# Side-chain swaps in a minibinder for a copper amine oxidase-like domain protein

The target was the copper amine oxidase-like N-terminal domain-containing protein from Caldanaerobacter subterraneus.

Target sequence: MLDISEEYGKAYVEDGKIFVPLWAIIEKLNGEIYWNDLKKRINIRYNNTEIELQLGKNLYTKNEEIFSMEVFPRAENNRTYVPLEFLIEGLGVKVNYTIGEGKTVLSIEEDSAEQL

Starting minibinder: QLPPPTRTLEDPEELSELKDVLELAFPDIIDLLIPTTPVQAFDEGDKRYYYMRFRIKGSPYLLIVEIERTPIGNDSKGKPLYRYIVKYRYVPAQ

All structures and binding effects here were computed, and it would take experiments to confirm them.

## V21A and R83A

The first variant combined V21A and R83A, and was predicted to diminish binding sharply. In the binder's first helix, V21 had only grazed the target's L59 and I66, while R83, in its fifth strand, had rested against the target's F67. Alanine shortened both side chains, and the model could no longer place the binder reliably, so neither swap could be singled out. The starting design remained the template, the best design so far and the base for the next variant.

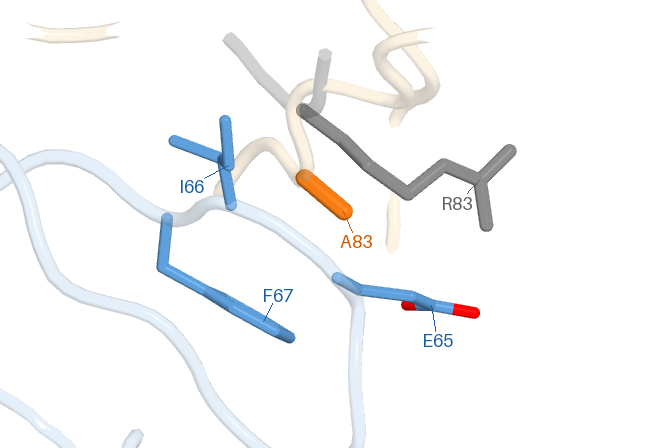
R83A near the target's E65, I66 and F67, with the old side chain in gray, the new one in orange and target residues in blue. The close-ups each come from a single predicted structure, whose polar contacts are dashed; the text goes by what most predictions agree on, which may be fewer bonds.

## L24F, I85R and Y88H

For L24F, I85R and Y88H together, the predicted effect was positive. L24, in the first helix, had lain against the target's Q54, L59, Y60, T61 and I66. The larger phenylalanine gave up I66 but also reached R41, L53 and K57, and gained a backbone hydrogen bond to R41. On the fifth strand, I85 had made no lasting contact, whereas arginine formed a salt bridge with the target's E65. Position 88 stayed out of the interface.

The broader hydrophobic contact and the new charge pair plausibly outweighed the loss of a salt bridge between the binder's D20 and the target's K57, though neither was tested alone here. This variant became the template.

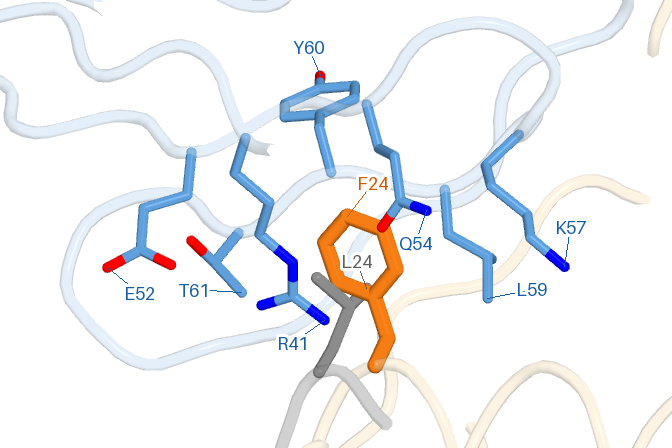
L24F among the target's R41, Q54, K57, L59, Y60 and T61.

## L32R

L32R left predicted binding about the same. Neither leucine nor arginine made steady contact with the target from this binder loop, which probably explained why so large a chemical change mattered so little. The swap was not kept.

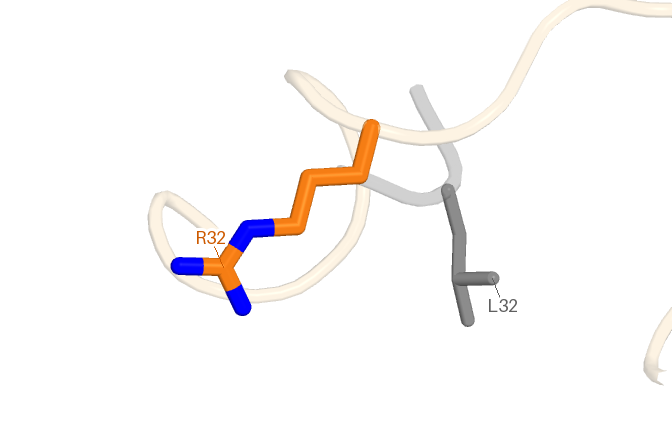
L32R, with no target residue near enough to be drawn.

## F24L and R83N

Pairing F24L with R83N was predicted to diminish binding. Leucine returned to its earlier contacts, without the backbone hydrogen bond to the target's R41. N83 still touched the target's F67 and made hydrogen bonds to E65 and the backbone of I66. Meanwhile, the salt bridge to the target's K57 passed from the binder's E23 to D20. The new polar contacts apparently did not make up for the smaller side chains, and the template stood.

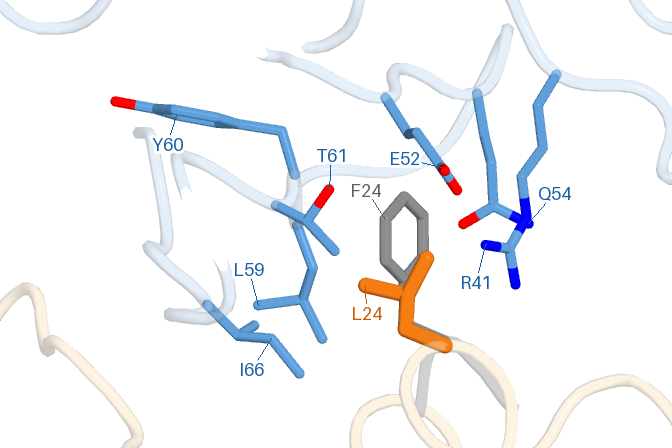
F24L beside the target's R41, Q54, L59, Y60, T61 and I66.

## L81M and Y84D

The predicted effect of L81M with Y84D was strongly negative. Both sat on the binder's fifth strand, which paired with a target strand through backbone hydrogen bonds. L81 had leaned on the target's S68 and M69, but methionine only brushed S68. D84 kept the backbone pairing with the target's I66 while losing tyrosine's side-chain contact with it, and a charged carboxylate is a poor neighbor for isoleucine. Strand pairing seemed to need nonpolar support, and both swaps were discarded.

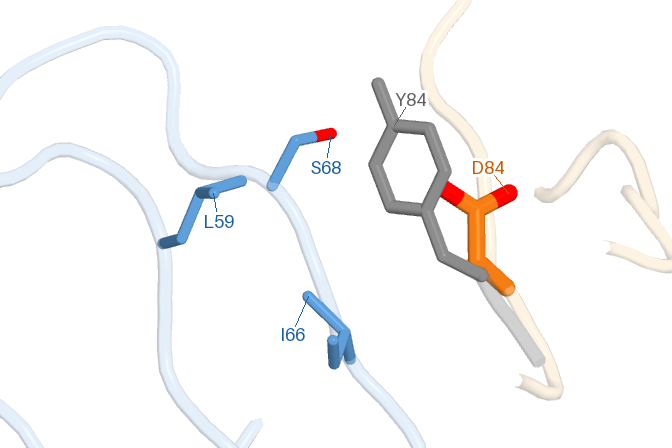
Y84D near the target's L59, I66 and S68.

## R85Y

On its own, R85Y was predicted to diminish binding. Arginine's salt bridge with the target's E65 disappeared, and the uncharged tyrosine found no lasting contact in its place. As a single swap, this gave direct support to the value of a positive charge here. R85 stayed.

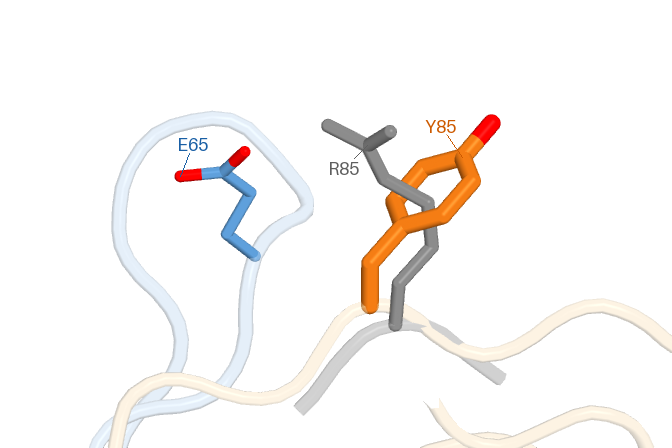
R85Y and the target's E65.

## D75G

D75G made no appreciable difference to predicted binding. D75, in the binder's fourth strand, had touched the target's E70, putting like charges side by side. Glycine removed the repulsion but also most of the contact, and the effects may have canceled. The template kept its aspartate.

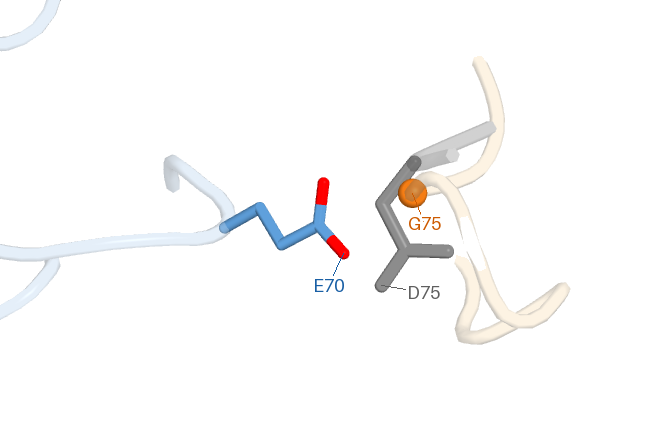
D75G next to the target's E70.

## I72L, S76P and K77L

A variant carrying I72L, S76P and K77L was predicted to diminish binding greatly. The binder's I72 had rested against the target's F67. In the nearby loop, S76 had hydrogen-bonded to the target's E70 through both side chain and backbone, and K77 had just reached the same glutamate. The variant had no dependable modelled position on the target. Proline was a plausible cause, since it has neither a hydroxyl nor a backbone NH to donate, but it was not tested alone. None of the swaps was kept.

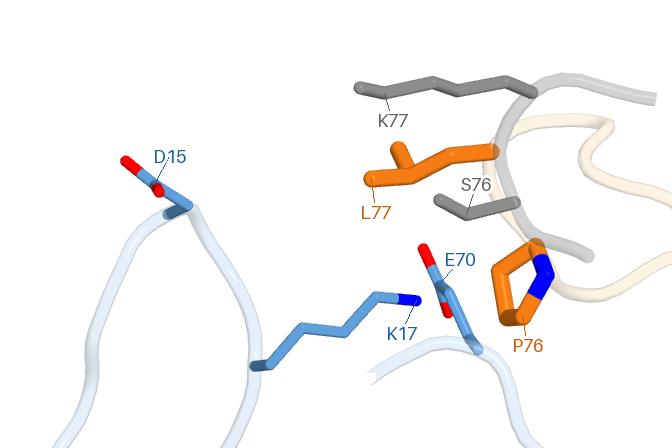
S76P and K77L near the target's D15, K17 and E70.

## D75E

Predicted binding was diminished by D75E. The longer acid no longer stayed in contact with the target's E70, and the binder's neighboring S76 lost its backbone hydrogen bond to that residue. Since glycine had been tolerated, the trouble may have been a disturbed loop more than the missing aspartate contact. The template was unchanged.

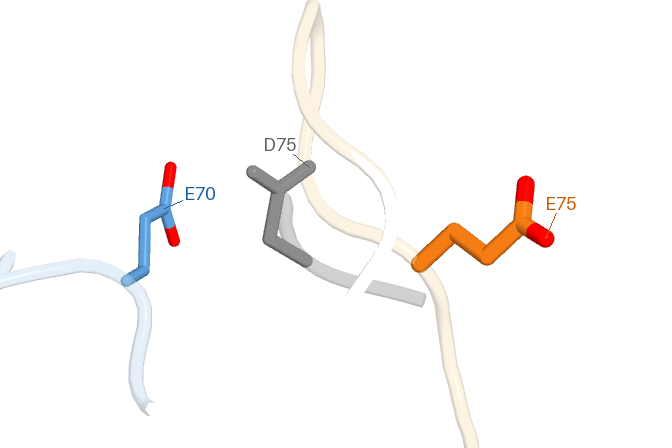
D75E and the target's E70.

## L81I, Y82T and R83Q

Together, L81I, Y82T and R83Q had a large negative effect on predicted binding. Isoleucine lost the target's M69 and barely reached S68, much as methionine had. T82 preserved the backbone hydrogen bonds to S68, and Q83 stayed against the target's F67 while hydrogen-bonding to E65. The strands still paired, so weaker packing at 81 or the lost positive charge at 83 may have been responsible. The variant was dropped.

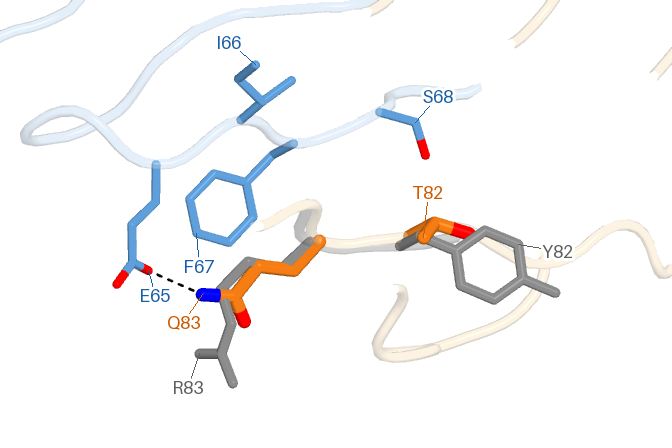
R83Q and Y82T along the target's E65, I66, F67 and S68.

## D75L, K77R and Y82Q

The combination of D75L, K77R and Y82Q was predicted to diminish binding. Q82 kept the backbone bonds to the target's S68, and R77 touched the target's E70 as faintly as lysine had. L75, however, lost contact with E70, and the binder's S76 again lost its backbone hydrogen bond there. The resemblance to D75E pointed toward position 75 without proving it. The template stayed as it was.

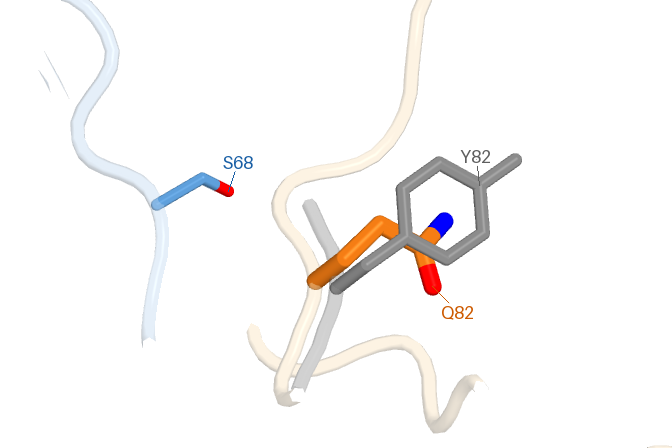
Y82Q beside the target's S68.

## S76F and R83V

With S76F and R83V, the predicted effect was strongly negative. F76 retained the backbone hydrogen bond to the target's E70, but set a nonpolar ring against it where serine had offered a hydroxyl. V83 still touched the target's E65 and F67, though without arginine's charge. Both swaps put hydrophobic groups beside acids, a likely cost that new contacts from the binder's P27 to the target's K39 and R41 did not offset. Neither was carried forward.

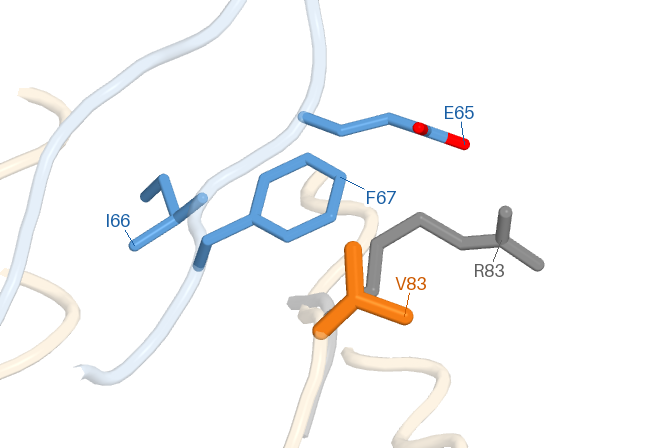
R83V near the target's E65, I66 and F67.

## E23D and Y82F

Predicted binding held roughly steady with E23D and Y82F. In the first helix, the shorter D23 kept a backbone hydrogen bond to the target's R41 but lost the salt bridge with K57. F82 paired with the target's S68 just as tyrosine had, since those bonds came from the backbone. Neither the salt bridge nor the tyrosine hydroxyl appeared essential, and the template was retained.

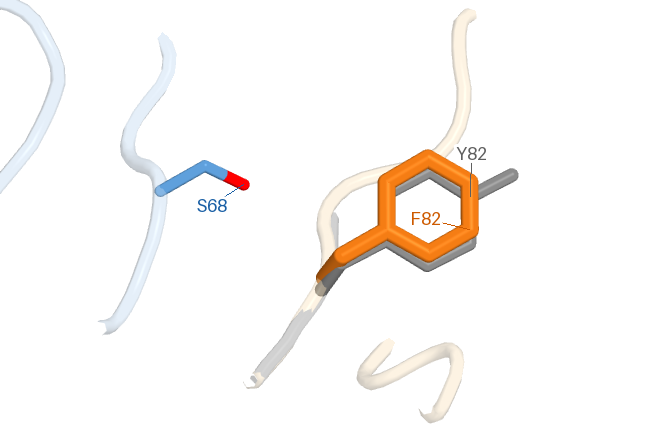
Y82F beside the target's S68.

## F24Q, I72L and D75E

Combining F24Q, I72L and D75E had an essentially neutral predicted effect. Glutamine traded much of the ring's packing for hydrogen bonds to the target's Q54, T61 and the backbone of E52, while still touching Y60 and reaching I66. L72 maintained the contact with the target's F67. E75 again cost the binder's S76 its backbone bond to E70.

Because D75E alone had been unfavorable, another swap may have compensated, perhaps Q24 by satisfying the polar groups around it. The variant did not replace the template.

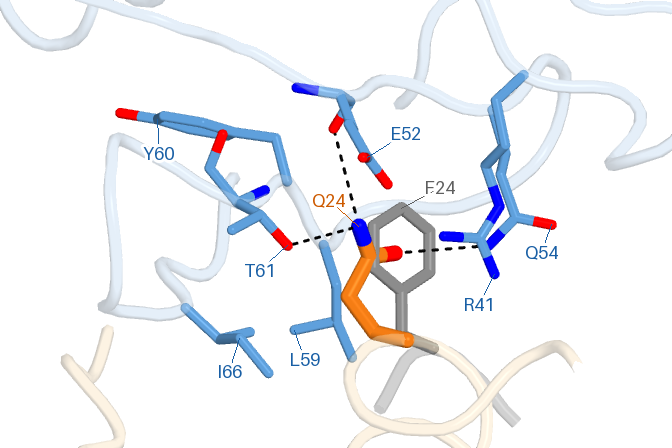
F24Q among the target's R41, E52, Q54, Y60, T61 and I66.

## D20N

The single swap D20N was predicted to boost binding. In the template, this first-helix aspartate only skimmed the target's L59. Asparagine settled against L59 and hydrogen-bonded to the target's N58, although the binder's F24 lost touch with K57. A neutral amide is probably easier than a charged acid to accommodate beside leucine. This variant became the new template.

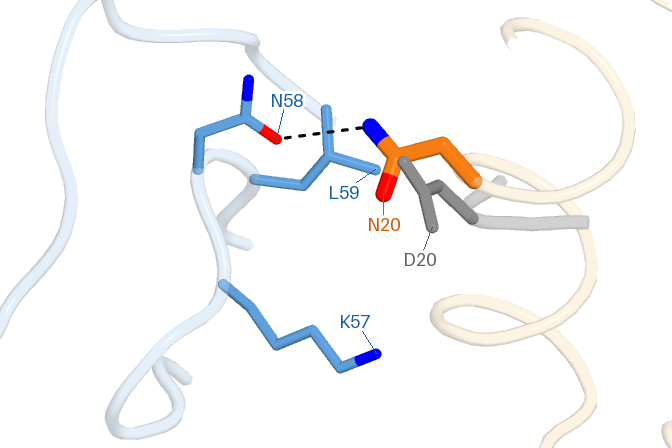
D20N near the target's K57, N58 and L59.

## F24Y, D75W and Y84L

F24Y, D75W and Y84L together were predicted to diminish binding severely. F24 had nestled against the target's R41, L59, Y60 and I66, D75 against E70, and Y84 against I66. The swaps added a hydroxyl at the first site, introduced a bulky ring at the second and removed a ring from the third. No trustworthy arrangement of the complex emerged, so their separate effects could not be read. All were discarded.

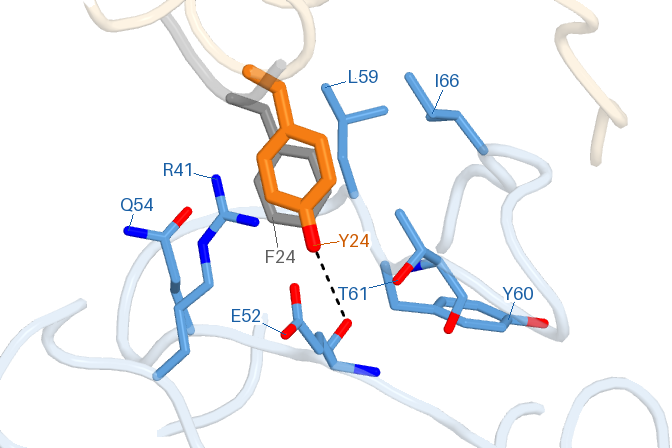
F24Y beside the target's R41, Q54, L59, Y60, T61 and I66.

## P4H and I30Y

The predicted effect of P4H with I30Y was positive. Both lay in binder loops, and neither position made steady target contact before or after. Elsewhere, the hydrogen bond from the binder's N20 to the target's N58 disappeared, and R85 kept its salt bridge with E65 but lost close packing against it. The contacts did not explain the gain. Both swaps entered the template.

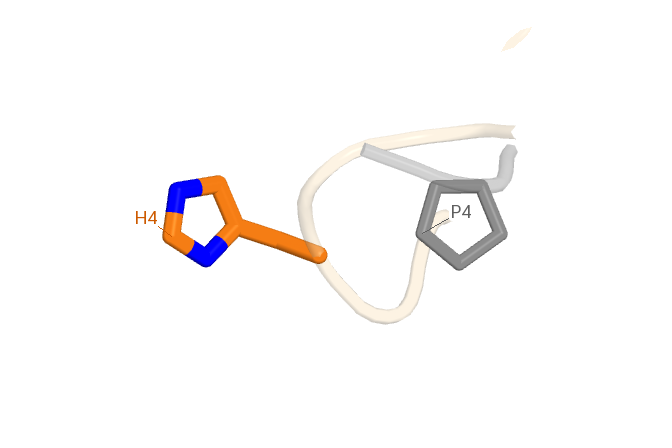
P4H, with the old binder laid onto the new pose and no target residue close enough to draw.

## F24L and R85I

Restoring the starting residues through F24L and R85I was predicted to diminish binding. Leucine covered much the same target surface as phenylalanine and this time kept the backbone bond to R41. I85 touched the target's E65 but could not form a salt bridge, and the binder's E23 also lost its bridge to K57. The result agreed with R85Y in suggesting that charge mattered at 85. F24 and R85 remained.

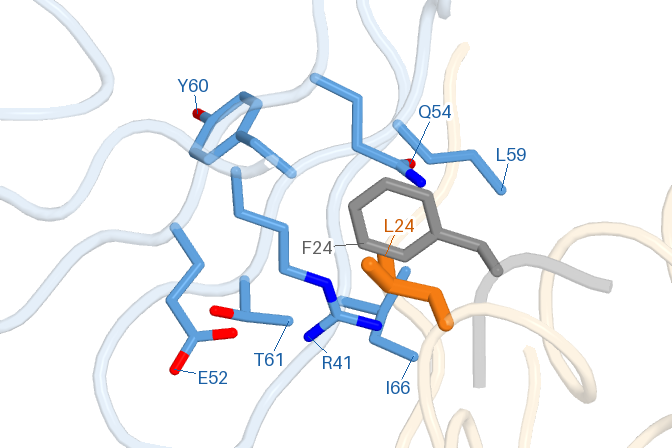
F24L among the target's R41, Q54, L59, Y60, T61 and I66.

## L81F and R83K

For L81F with R83K, the predicted effect was negative. Phenylalanine kept leucine's contacts with the target's S68 and M69 and extended to E70. Lysine, like arginine in this template, lay against the target's F67 and formed a salt bridge with E65. However, the binder's E68 came close to the like-charged target E65, and the bridge from the binder's E23 to K57 was lost. These indirect shifts may have contributed, and the variant was set aside.

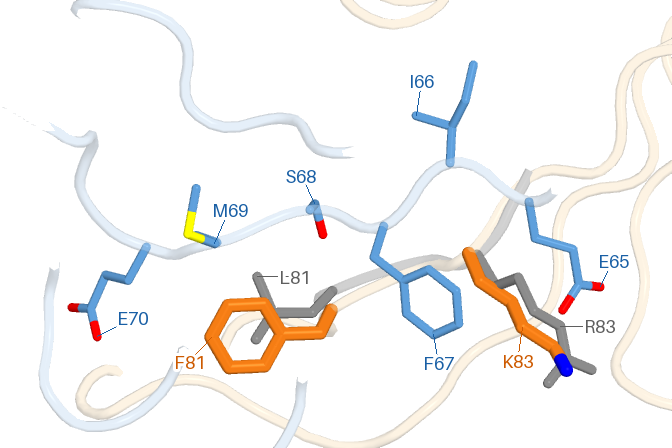
R83K and L81F along the target's E65, F67, S68, M69 and E70.

## The final design

The best design overall was the template that emerged from P4H and I30Y, which also carried D20N, L24F, I85R and Y88H. Its predicted binding was far better than the starting design's, and its interface was modelled with confidence.

Final sequence: QLPHPTRTLEDPEELSELKNVLEFAFPDIYDLLIPTTPVQAFDEGDKRYYYMRFRIKGSPYLLIVEIERTPIGNDSKGKPLYRYRVKHRYVPAQ

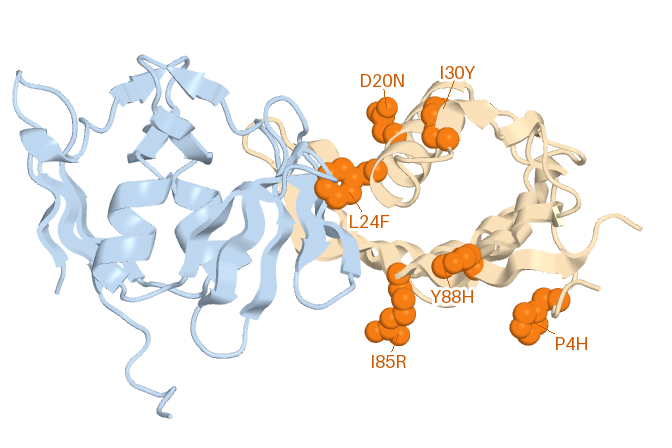
The final complex, with the target in pale blue, the binder in pale orange and side chains that differ from the start as orange spheres.

## What this target wants from a binder

The predictions favored a binder strand paired with the target's I66 and S68 through the backbones of positions 84 and 82. Position 82 tolerated phenylalanine, while the best design kept tyrosine at 84 against I66 and leucine at 81 against M69. Arginine at 85 supplied a salt bridge to the target's E65, and arginine at 83 paired with the same acid while lying against F67. Every variant that changed 81, 83, 84 or 85 away from these residues fared worse, although only 85 was tested alone.

On the helix, the predictions favored phenylalanine at 24, against the target's R41, L59, Y60, T61 and I66, with glutamine a possible alternative. Neutral asparagine was preferred to aspartate at 20, and the salt bridge from 23 to the target's K57 seemed dispensable. Near the target's K17 and E70, they favored a small hydrogen-bond donor, serine, at 76, with aspartate or glycine at 75.

The changes to avoid, going by these predictions, were uncharged replacements for the arginines facing E65 and larger side chains at 75. An acid at 84 and proline or a bulky ring at 76 also looked risky, though each appeared only alongside other swaps.